# Swapping residues in a minibinder against a TatD-family hydrolase

The target, a TatD-family hydrolase from Dictyoglomus: MWTDTHVHLNDERIYPQWREYVERAKKNGVVSFFVVGYDWESSLRANHLSIFEGIYSIIGVHPHESSSPYVDELDWKSLVTEKTLAIGEIGLDYYRLHSPKEKQKEVFSRFIQFAKEVNRPIVIHCRDAWKDLIDIMKAEKVWEVGGIMHSYSGSYETFKLVSEWNFLFSFSGPITYPNAKNLREVLKKIPLEYIVIETDAPYLPPQSCRGKMNEPAYLPEIAEKISELKNVSLEDLSIKFRENLKNLFGKEI

The starting binder, with 67 residues: MRERIRKFYRELIRELLEFIKKNPDNRELLSKLRKALANAKGEKELMKVYKKAFKIVRKYREKKEKR

Predicted structure:
């Protein structure tokens, strides 16, 4: 049984038919869904979906949304519920600067502080911003709450550093791509107790589904790839991933 | 943008009220929530109605999850 640790059922392309996407995923053994916000409205949708069994919310501001007036104008603490597992998606994205770097850093720091205030782990996005990301994570003492490095694309050296801070590392569709040899080599070096999986749907379909919109029903293809790469049965992976999540969140997911 | 947020809250609240309606023991509570929704004029009022309805529905879901 699988948990999709990062899915956007709250995305406008999925949300109108979210029940159908969830039911297809359940047929494939996906029983838990972490629905991730990236702004206020999507965070509220994530919370709304978390009413249903097996659906949890993650609320926050994606680096692309750092310039939104709603970052400052709205009471983010008021959105936290008992089904809100973490604060995220937050972090830095220097690949495409939809918001200035300095604004991204400001908002990232503030949402780490928010996570500590509400005692929740964080879910981190990083693209082309590793130095600044690590500097902020150290300055804000992220080990006080821990988190998940979403769709990990960093080096093994970065893994070694961040793994000391109570972090899990999720892998998504890119692990299946022909040209992702370096990513697979990093995955092979990372011990299983640090690994979880996600789809990031509707984005990043696994290789067999390129050209189609991604969905949580494809999560088992990512698990199958990891089973092959780590030479570990799917049953043992399922148990290990659930143990990893229990250790991070302090409760059965 | 503010009107979009209010409209969004109203839609979500209506969904929650339909869940509450399915349990006839909640008739008085449903009536109170419908009055609060009708009287809510701004997003802060709508947010309060939403949070109250959310808590009620979660309470029922939590009870079922325990079996």
């Amino acid at each position: 049984m699988w948990t999709d640790t990062h899915v956007h059922l709250n995305d406008e392309r999925i949300y109108p038919q979210w029940r159908e996407y969830v039911e297809r995923a359940k047929k494939n053994g996906v029983v838990s869904f972490f629905v991730v916000g990236y702004d206020w409205e999507s965070s509220l949708r994530a919370n709304h979906l978390s009413i249903f069994e097996g659906i949890y919310s993650i609320i926050g501001v994606h680096p692309h949304e750092s310039s939104s007036p709603y970052v400052d104008e709205l009471d983010w603490k008021s959105l936290v519920t008992e089904k809100t597992l973490a604060i995220g998606e937050i972090g830095l994205d220097y690949y495409r600067l939809h918001s200035p770097k300095e604004k991204q850093k400001e908002v990232f720091s503030r949402f780490i502080q928010f996570a500590k205030e509400v005692n929740r782990p964080i879910v981190i996005h990083c693209r082309d911003a590793w130095k600044d990301l690590i500097d902020i994570m150290k300055a804000e003492k992220v080990w006080e709450v821990g988190g998940i490095m979403h769709s990990y694309s960093g080096s093994y050296e970065t893994f070694k550093l961040v793994s000391e801070w109570n972090f899990l590392f999720s892998f998504s569709g890119p692990i299946t791509y022909p040209n992702a040899k370096n990513l697979r080599e990093v995955l092979k070096k990372i011990p299983l107790e640090y690994i979880v999986i996600e789809t990031d749907a509707p984005y990043l379909p696994p290789q067999s589904c390129r050209g189609k919109m991604n969905e949580p029903a494809y999560l088992p293809e990512i698990a199958e790839k990891i089973s092959e790469l780590k030479n570990v049965s799917l049953e043992d992976l399922s148990i290990k991933f659930r143990e990893n999540l229990k250790n991070l969140f302090g409760k059965e997911i | 943008m503010r009107e979009r947020i209010r409209k969004f809250y109203r839609e979500l609240i209506r969904e929650l009220l339909e869940f509450i309606k399915k349990n006839p023991d909640n008739r008085e509570l449903l009536s109170k929530l419908r009055k609060a929704l009708a009287n809510a004029k701004g997003e802060k009022e709508l947010m309060k109605v939403y949070k109250k309805a959310f808590k009620i529905v979660r309470k029922y879901r939590e009870k079922k999850e325990k079996r």

The site includes a helical stretch of the target bearing Trp40, Glu41, Leu44, Arg45, His48 and Ile51, along with Tyr70 and residues around Thr81. The binder meets it with its first and third helices.

All structures and outcomes here are computed, not measured. Each mutant is compared with the parent, the best design so far. Swapped residues are always the binder's, and the partners they touch are the target's.

## Mutant 1

Problem: Phe8 rests against Glu41, Leu44 and Arg45, and Arg61 against Ile51. Is predicted binding lost with tyrosine in place of Phe8 and valine in place of Arg61?

Solution: No, it's preserved. Tyr8 shifts toward Trp40 while keeping Glu41, and Val61 meets Phe52. The new contacts may offset the lost ones.

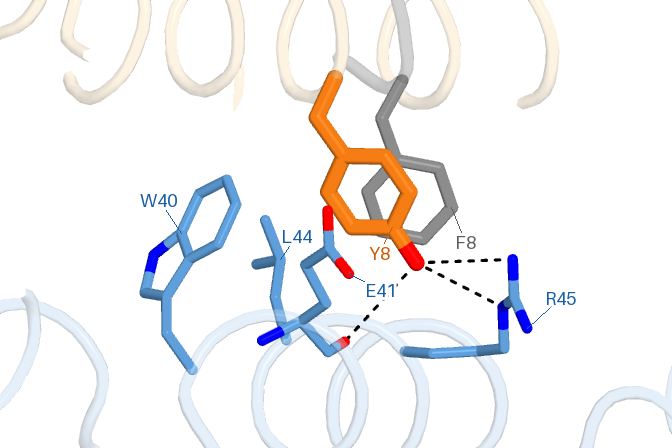
Tyrosine in place of Phe8 near Trp40, Glu41, Leu44 and Arg45, with the old side chain gray, the new one orange and target residues blue. Here and below, any dashes link polar atoms that lie close in one sampled model; only those that persist from model to model count as bonds in the text.

## Mutant 2

Problem: Tyr50 touches Leu44 and hydrogen-bonds to His48, while Arg61 touches Ile51. Are alanine in place of Tyr50 and phenylalanine in place of Arg61 bad news for predicted binding?

Solution: Yes, very bad news. No reliable pose emerges. Losing the tyrosine's ring and hydroxyl is a plausible cause, but neither swap is tested alone.

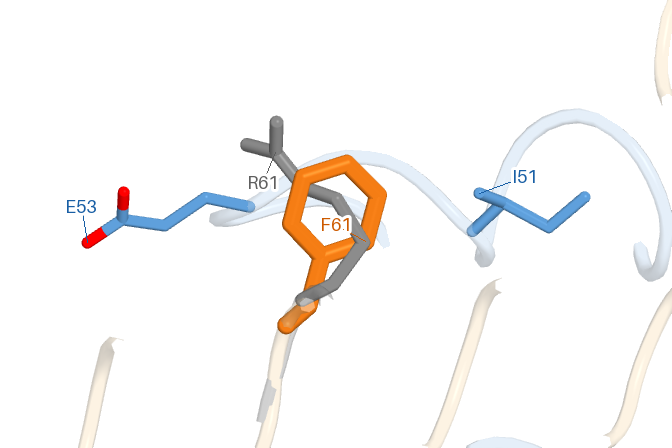
Phenylalanine in place of Arg61 near Ile51 and Glu53, laid onto the parent's pose.

## Mutant 3

Problem: Glu15 hydrogen-bonds to His48, and Leu16 touches His48 and Ile51. With tyrosine in place of Glu15 and glutamate in place of Leu16, is predicted binding better or worse?

Solution: Far worse, and the binder's placement becomes uncertain. Either a lost hydrogen bond or a charge beside greasy Ile51 could be responsible.

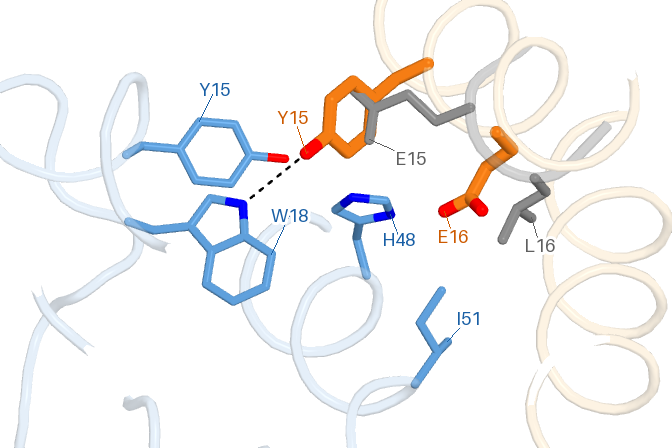
Tyrosine in place of Glu15 and glutamate in place of Leu16, near the target's Tyr15, Trp18, His48 and Ile51.

## Mutant 4

Problem: Met1, at the binder's tip, lies against Tyr70. Is predicted binding lost with glutamine in place of Met1?

Solution: No, it holds. Gln1 only grazes Tyr70, suggesting that methionine's packing matters little.

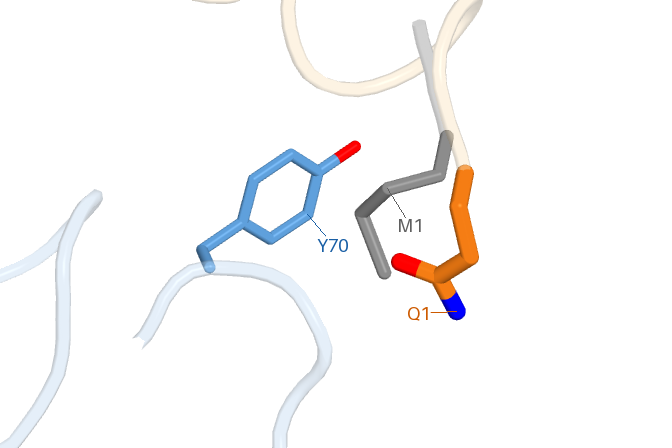
Glutamine in place of Met1, beside Tyr70.

## Mutant 5

Problem: Leu12, in the first helix, nestles against Leu44 and His48. Is glutamine in place of Leu12 bad news for modelled binding?

Solution: Yes, very bad. The model finds no convincing pose. A polar amide probably suits this central hydrophobic contact poorly.

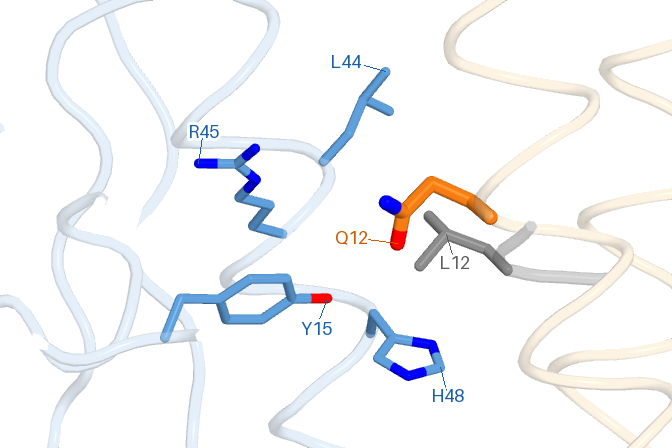
Glutamine in place of Leu12, near the target's Tyr15, Leu44, Arg45 and His48.

## Mutant 6

Problem: Leu12 contacts Leu44 and His48, and Phe54 contacts Ile51 and Thr81. Should glutamine in place of Leu12, with leucine in place of Phe54, bind better or worse than the parent?

Solution: Predicted binding drops steeply, with no dependable pose. Gln12 does that alone, so little is learned about Leu54.

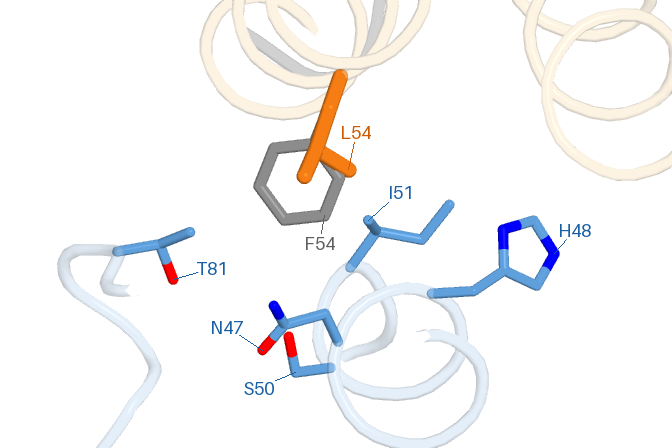
Leucine in place of Phe54, near Asn47, His48, Ile51 and Thr81.

## Mutant 7

Problem: Glu43, in the third helix, just brushes Leu74. Is predicted binding lost with aspartate in place of Glu43?

Solution: No, it's preserved. The shorter acid has no lasting target contact, but there was apparently little to lose.

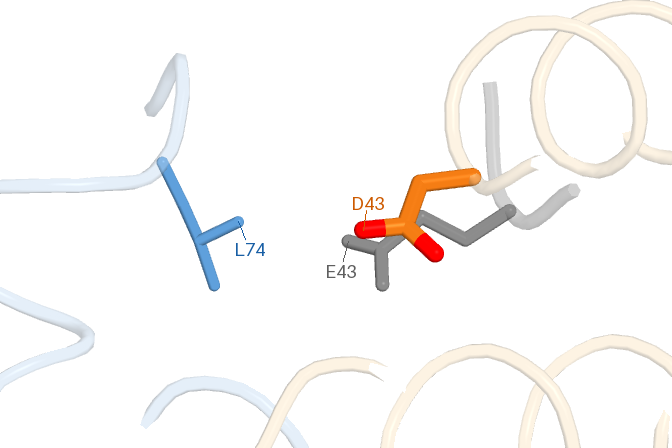
Aspartate in place of Glu43, near Leu74.

## Mutant 8

Problem: Glu15 forms a hydrogen bond with His48. Is threonine in place of Glu15 bad news for expected binding?

Solution: Yes, it's bad news, and the pose becomes doubtful. Threonine is uncharged and probably too short to reproduce that bond.

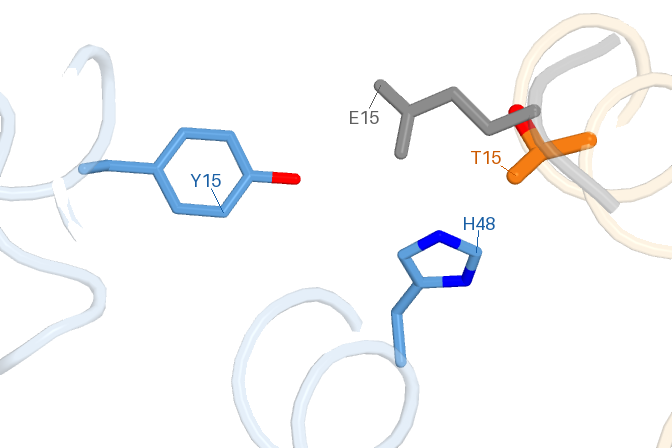
Threonine in place of Glu15, near the target's Tyr15 and His48.

## Mutant 9

Problem: Phe8 sits among Glu41, Leu44 and Arg45. Is the mutant with leucine in place of Phe8 predicted to bind better or worse?

Solution: Far better, and it becomes the parent. Leu8 keeps all three partners, while the binder's Arg4, Met47 and Arg61 gain packing against Glu41, Ser78 and Phe52, respectively. A side chain smaller than an aromatic ring may let the helices settle closer.

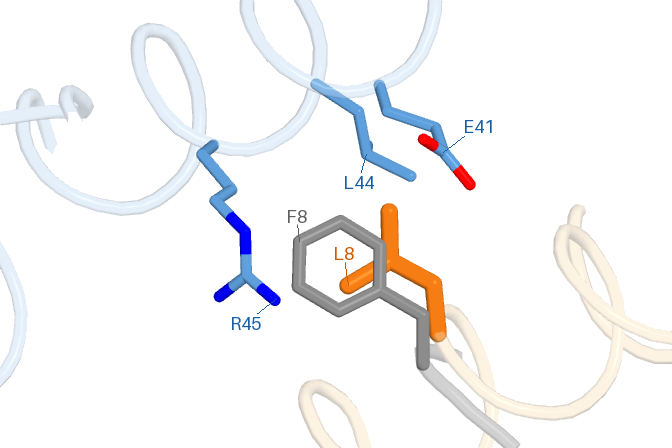
Leucine in place of Phe8, among Glu41, Leu44 and Arg45.

## Mutant 10

Problem: Arg58 touches Ile51, hydrogen-bonds to its backbone and lies against the similarly charged Lys83. Is predicted binding lost with glutamate in place of Arg58?

Solution: No, it's about the same. Glu58 gives up those contacts and trades one repulsion for another, with Glu82. A new hydrogen bond from the binder's Glu15 to the target's Tyr15 may compensate.

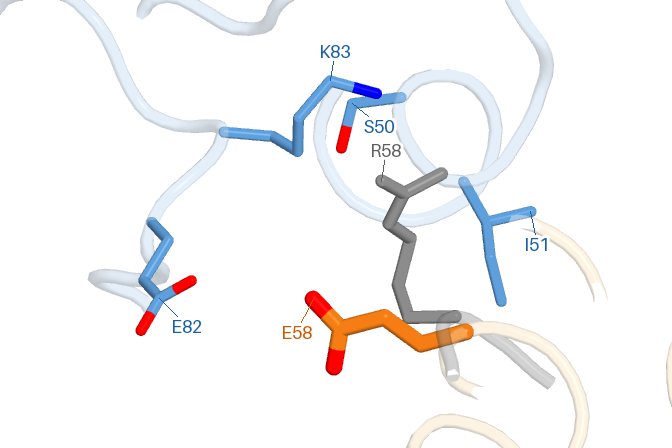
Glutamate in place of Arg58, near Ile51, Glu82 and Lys83.

## Mutant 11

Problem: Leu12 and Tyr50 both engage Leu44 and His48. Are asparagine in place of Leu12 and phenylalanine in place of Tyr50 bad news for predicted binding?

Solution: Yes, very bad, leaving no trustworthy pose. Asn12 is polar, like the earlier glutamine, and Phe50 lacks the hydroxyl that bonds to His48. Either could contribute.

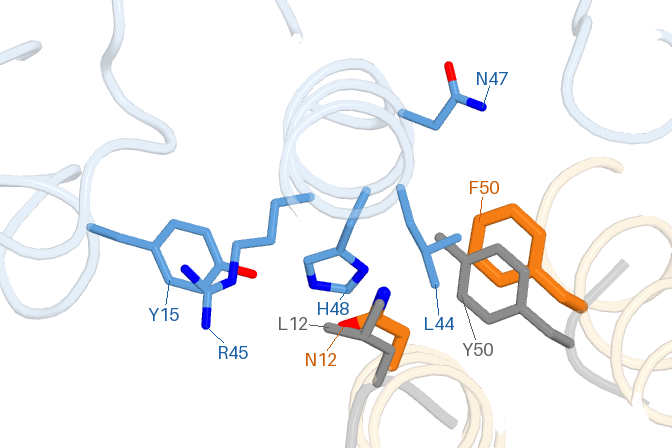
Asparagine in place of Leu12 and phenylalanine in place of Tyr50, around Leu44, Arg45 and His48.

## Mutant 12

Problem: Phe54 leans on Ile51 and Thr81. Is the mutant with tryptophan in place of Phe54 worth ordering over the parent?

Solution: Yes, predicted binding improves, making this the parent. Trp54 keeps both partners, reaches Glu82 and Lys83, and hydrogen-bonds to the backbone of Asn47. The broader ring and its NH donor likely explain the gain.

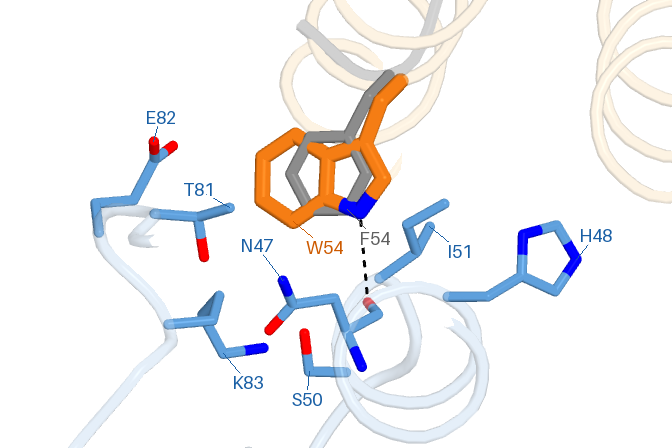
Tryptophan in place of Phe54, near Asn47, Ile51, Thr81, Glu82 and Lys83.

## Mutant 13

Problem: Leu12 touches Leu44 and His48, and Arg58 touches Ile51 and Lys83. Is predicted binding lost with isoleucine in place of Leu12 and tyrosine in place of Arg58?

Solution: Yes, it declines sharply. Ile12 keeps its partners and Tyr58 lies against Glu82 and Lys83, but the binder's Tyr50 loses hold of His48. Isoleucine's branching near the backbone may disturb that cluster, though Tyr58 could also be responsible.

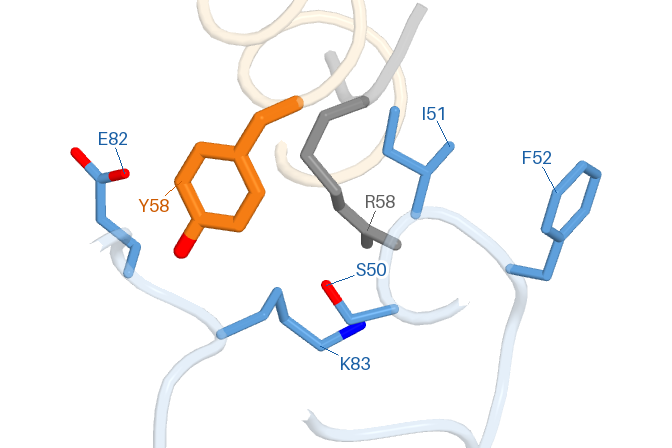
Tyrosine in place of Arg58, near Ile51, Glu82 and Lys83.

## Mutant 14

Problem: Met1 now touches Pro69 and Tyr70, bonding to the latter through the backbone, and Met47 touches Ser78. Are serine in place of Met1 and serine in place of Met47 bad news for predicted binding?

Solution: No, good news, and both swaps carry forward. Ser1 keeps the backbone bond, Ser47 only skims Ser78, and the binder's Arg2 settles against Tyr70. These contacts don't clearly explain the gain, and neither swap is isolated.

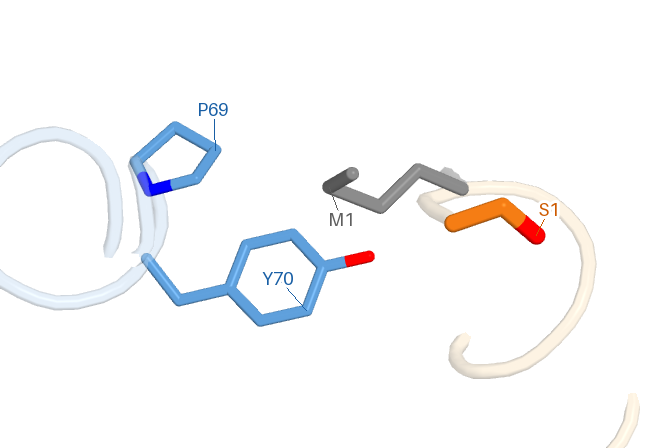
Serine in place of Met1, beside Pro69 and Tyr70.

## Mutant 15

Problem: Gly42, in a loop, has no persistent target contact. With threonine in place of Gly42, is computed binding better or worse?

Solution: Neither, it's about the same. Thr42 also stays clear of the target, and the loop seems to tolerate it.

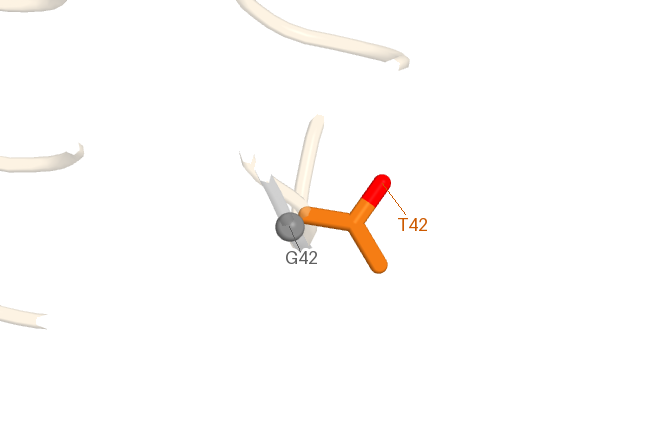
Threonine in place of Gly42, with no target residue close enough to draw.

## Mutant 16

Problem: Arg27, in the second helix, has no regular partner on the target. Is predicted binding lost with glutamate in place of Arg27?

Solution: No, it's preserved. Glu27 finds no partner either, so the charge reversal is probably too remote to matter.

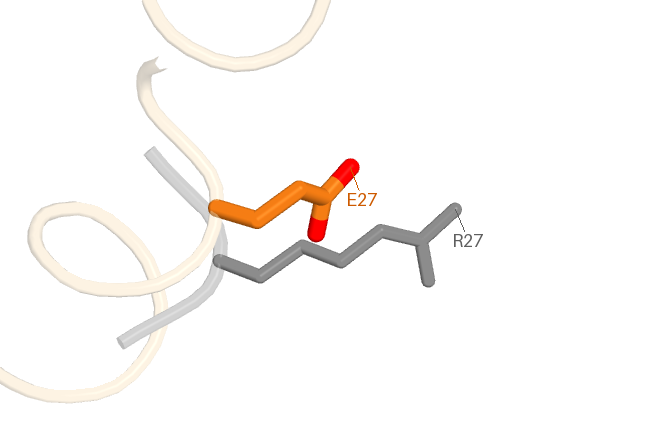
Glutamate in place of Arg27, with no target residue nearby.

## Mutant 17

Problem: Arg4 lies along Glu41 and forms a salt bridge with it. Is asparagine in place of Arg4 bad news for modelled binding?

Solution: No, neither good nor bad. Asn4 hardly reaches Glu41. Salt bridges at an interface's edge compete with water, which may make this one dispensable.

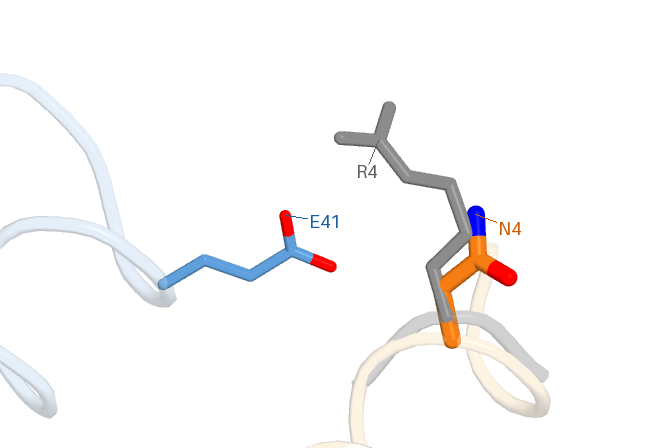
Asparagine in place of Arg4, beside Glu41.

## Mutant 18

Problem: Glu43 now rests against Leu74, and Arg61 against Ile51 and Phe52. With valine in place of Glu43 and leucine in place of Arg61, is predicted binding better or worse?

Solution: Better, so both swaps are kept. Val43 only grazes Leu74, Leu61 retains both partners, and the binder's Val57 gains contact with Ile51. Shedding charges beside hydrophobic residues plausibly helps, though neither swap can be credited alone.

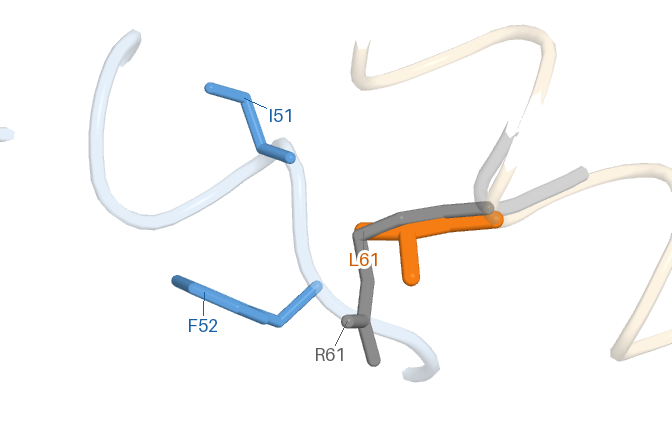
Leucine in place of Arg61, against Ile51 and Phe52.

## The best design

Mutant 18 is the overall best: SRERIRKLYRELIRELLEFIKKNPDNRELLSKLRKALANAKGVKELSKVYKKAWKIVRKYLEKKEKR

It carries Ser1, Leu8, Val43, Ser47, Trp54 and Leu61. Its interface is confidently modelled, and it is predicted to bind far better than the starting binder.

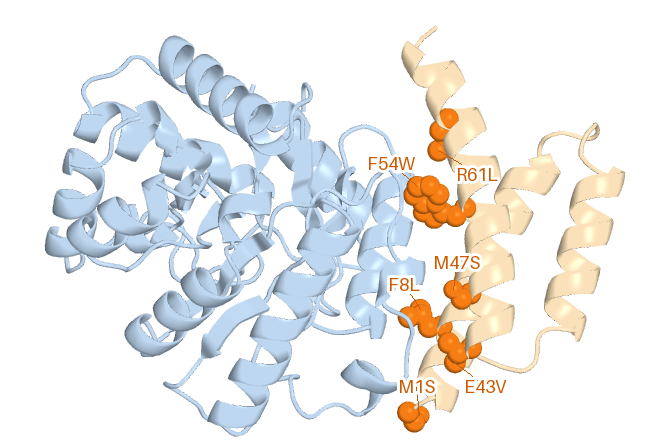
The final complex, with the target pale blue, the binder pale orange and side chains that differ from the start as orange spheres.

## What this target wants

The predictions favor a binder built around the target's Leu44 and His48, with leucine at binder position 12 for packing and Glu15 and Tyr50 for hydrogen bonds to the histidine. They prefer leucine to an aromatic ring at position 8, and tryptophan at 54, where it spans the target's Ile51 and Thr81 to Lys83. Hydrophobic binder residues at 16, 57 and 61 line the target's His48, Ile51 and Phe52, although the evidence for them is less direct.

Binder positions 1, 4, 27, 42 and 43 appear tolerant, and 58 accepts glutamate. The predictions argue against a polar side chain at 12 or a short one at 15. Replacing Tyr50 or Leu16 also looks risky, though those swaps are tested only alongside others.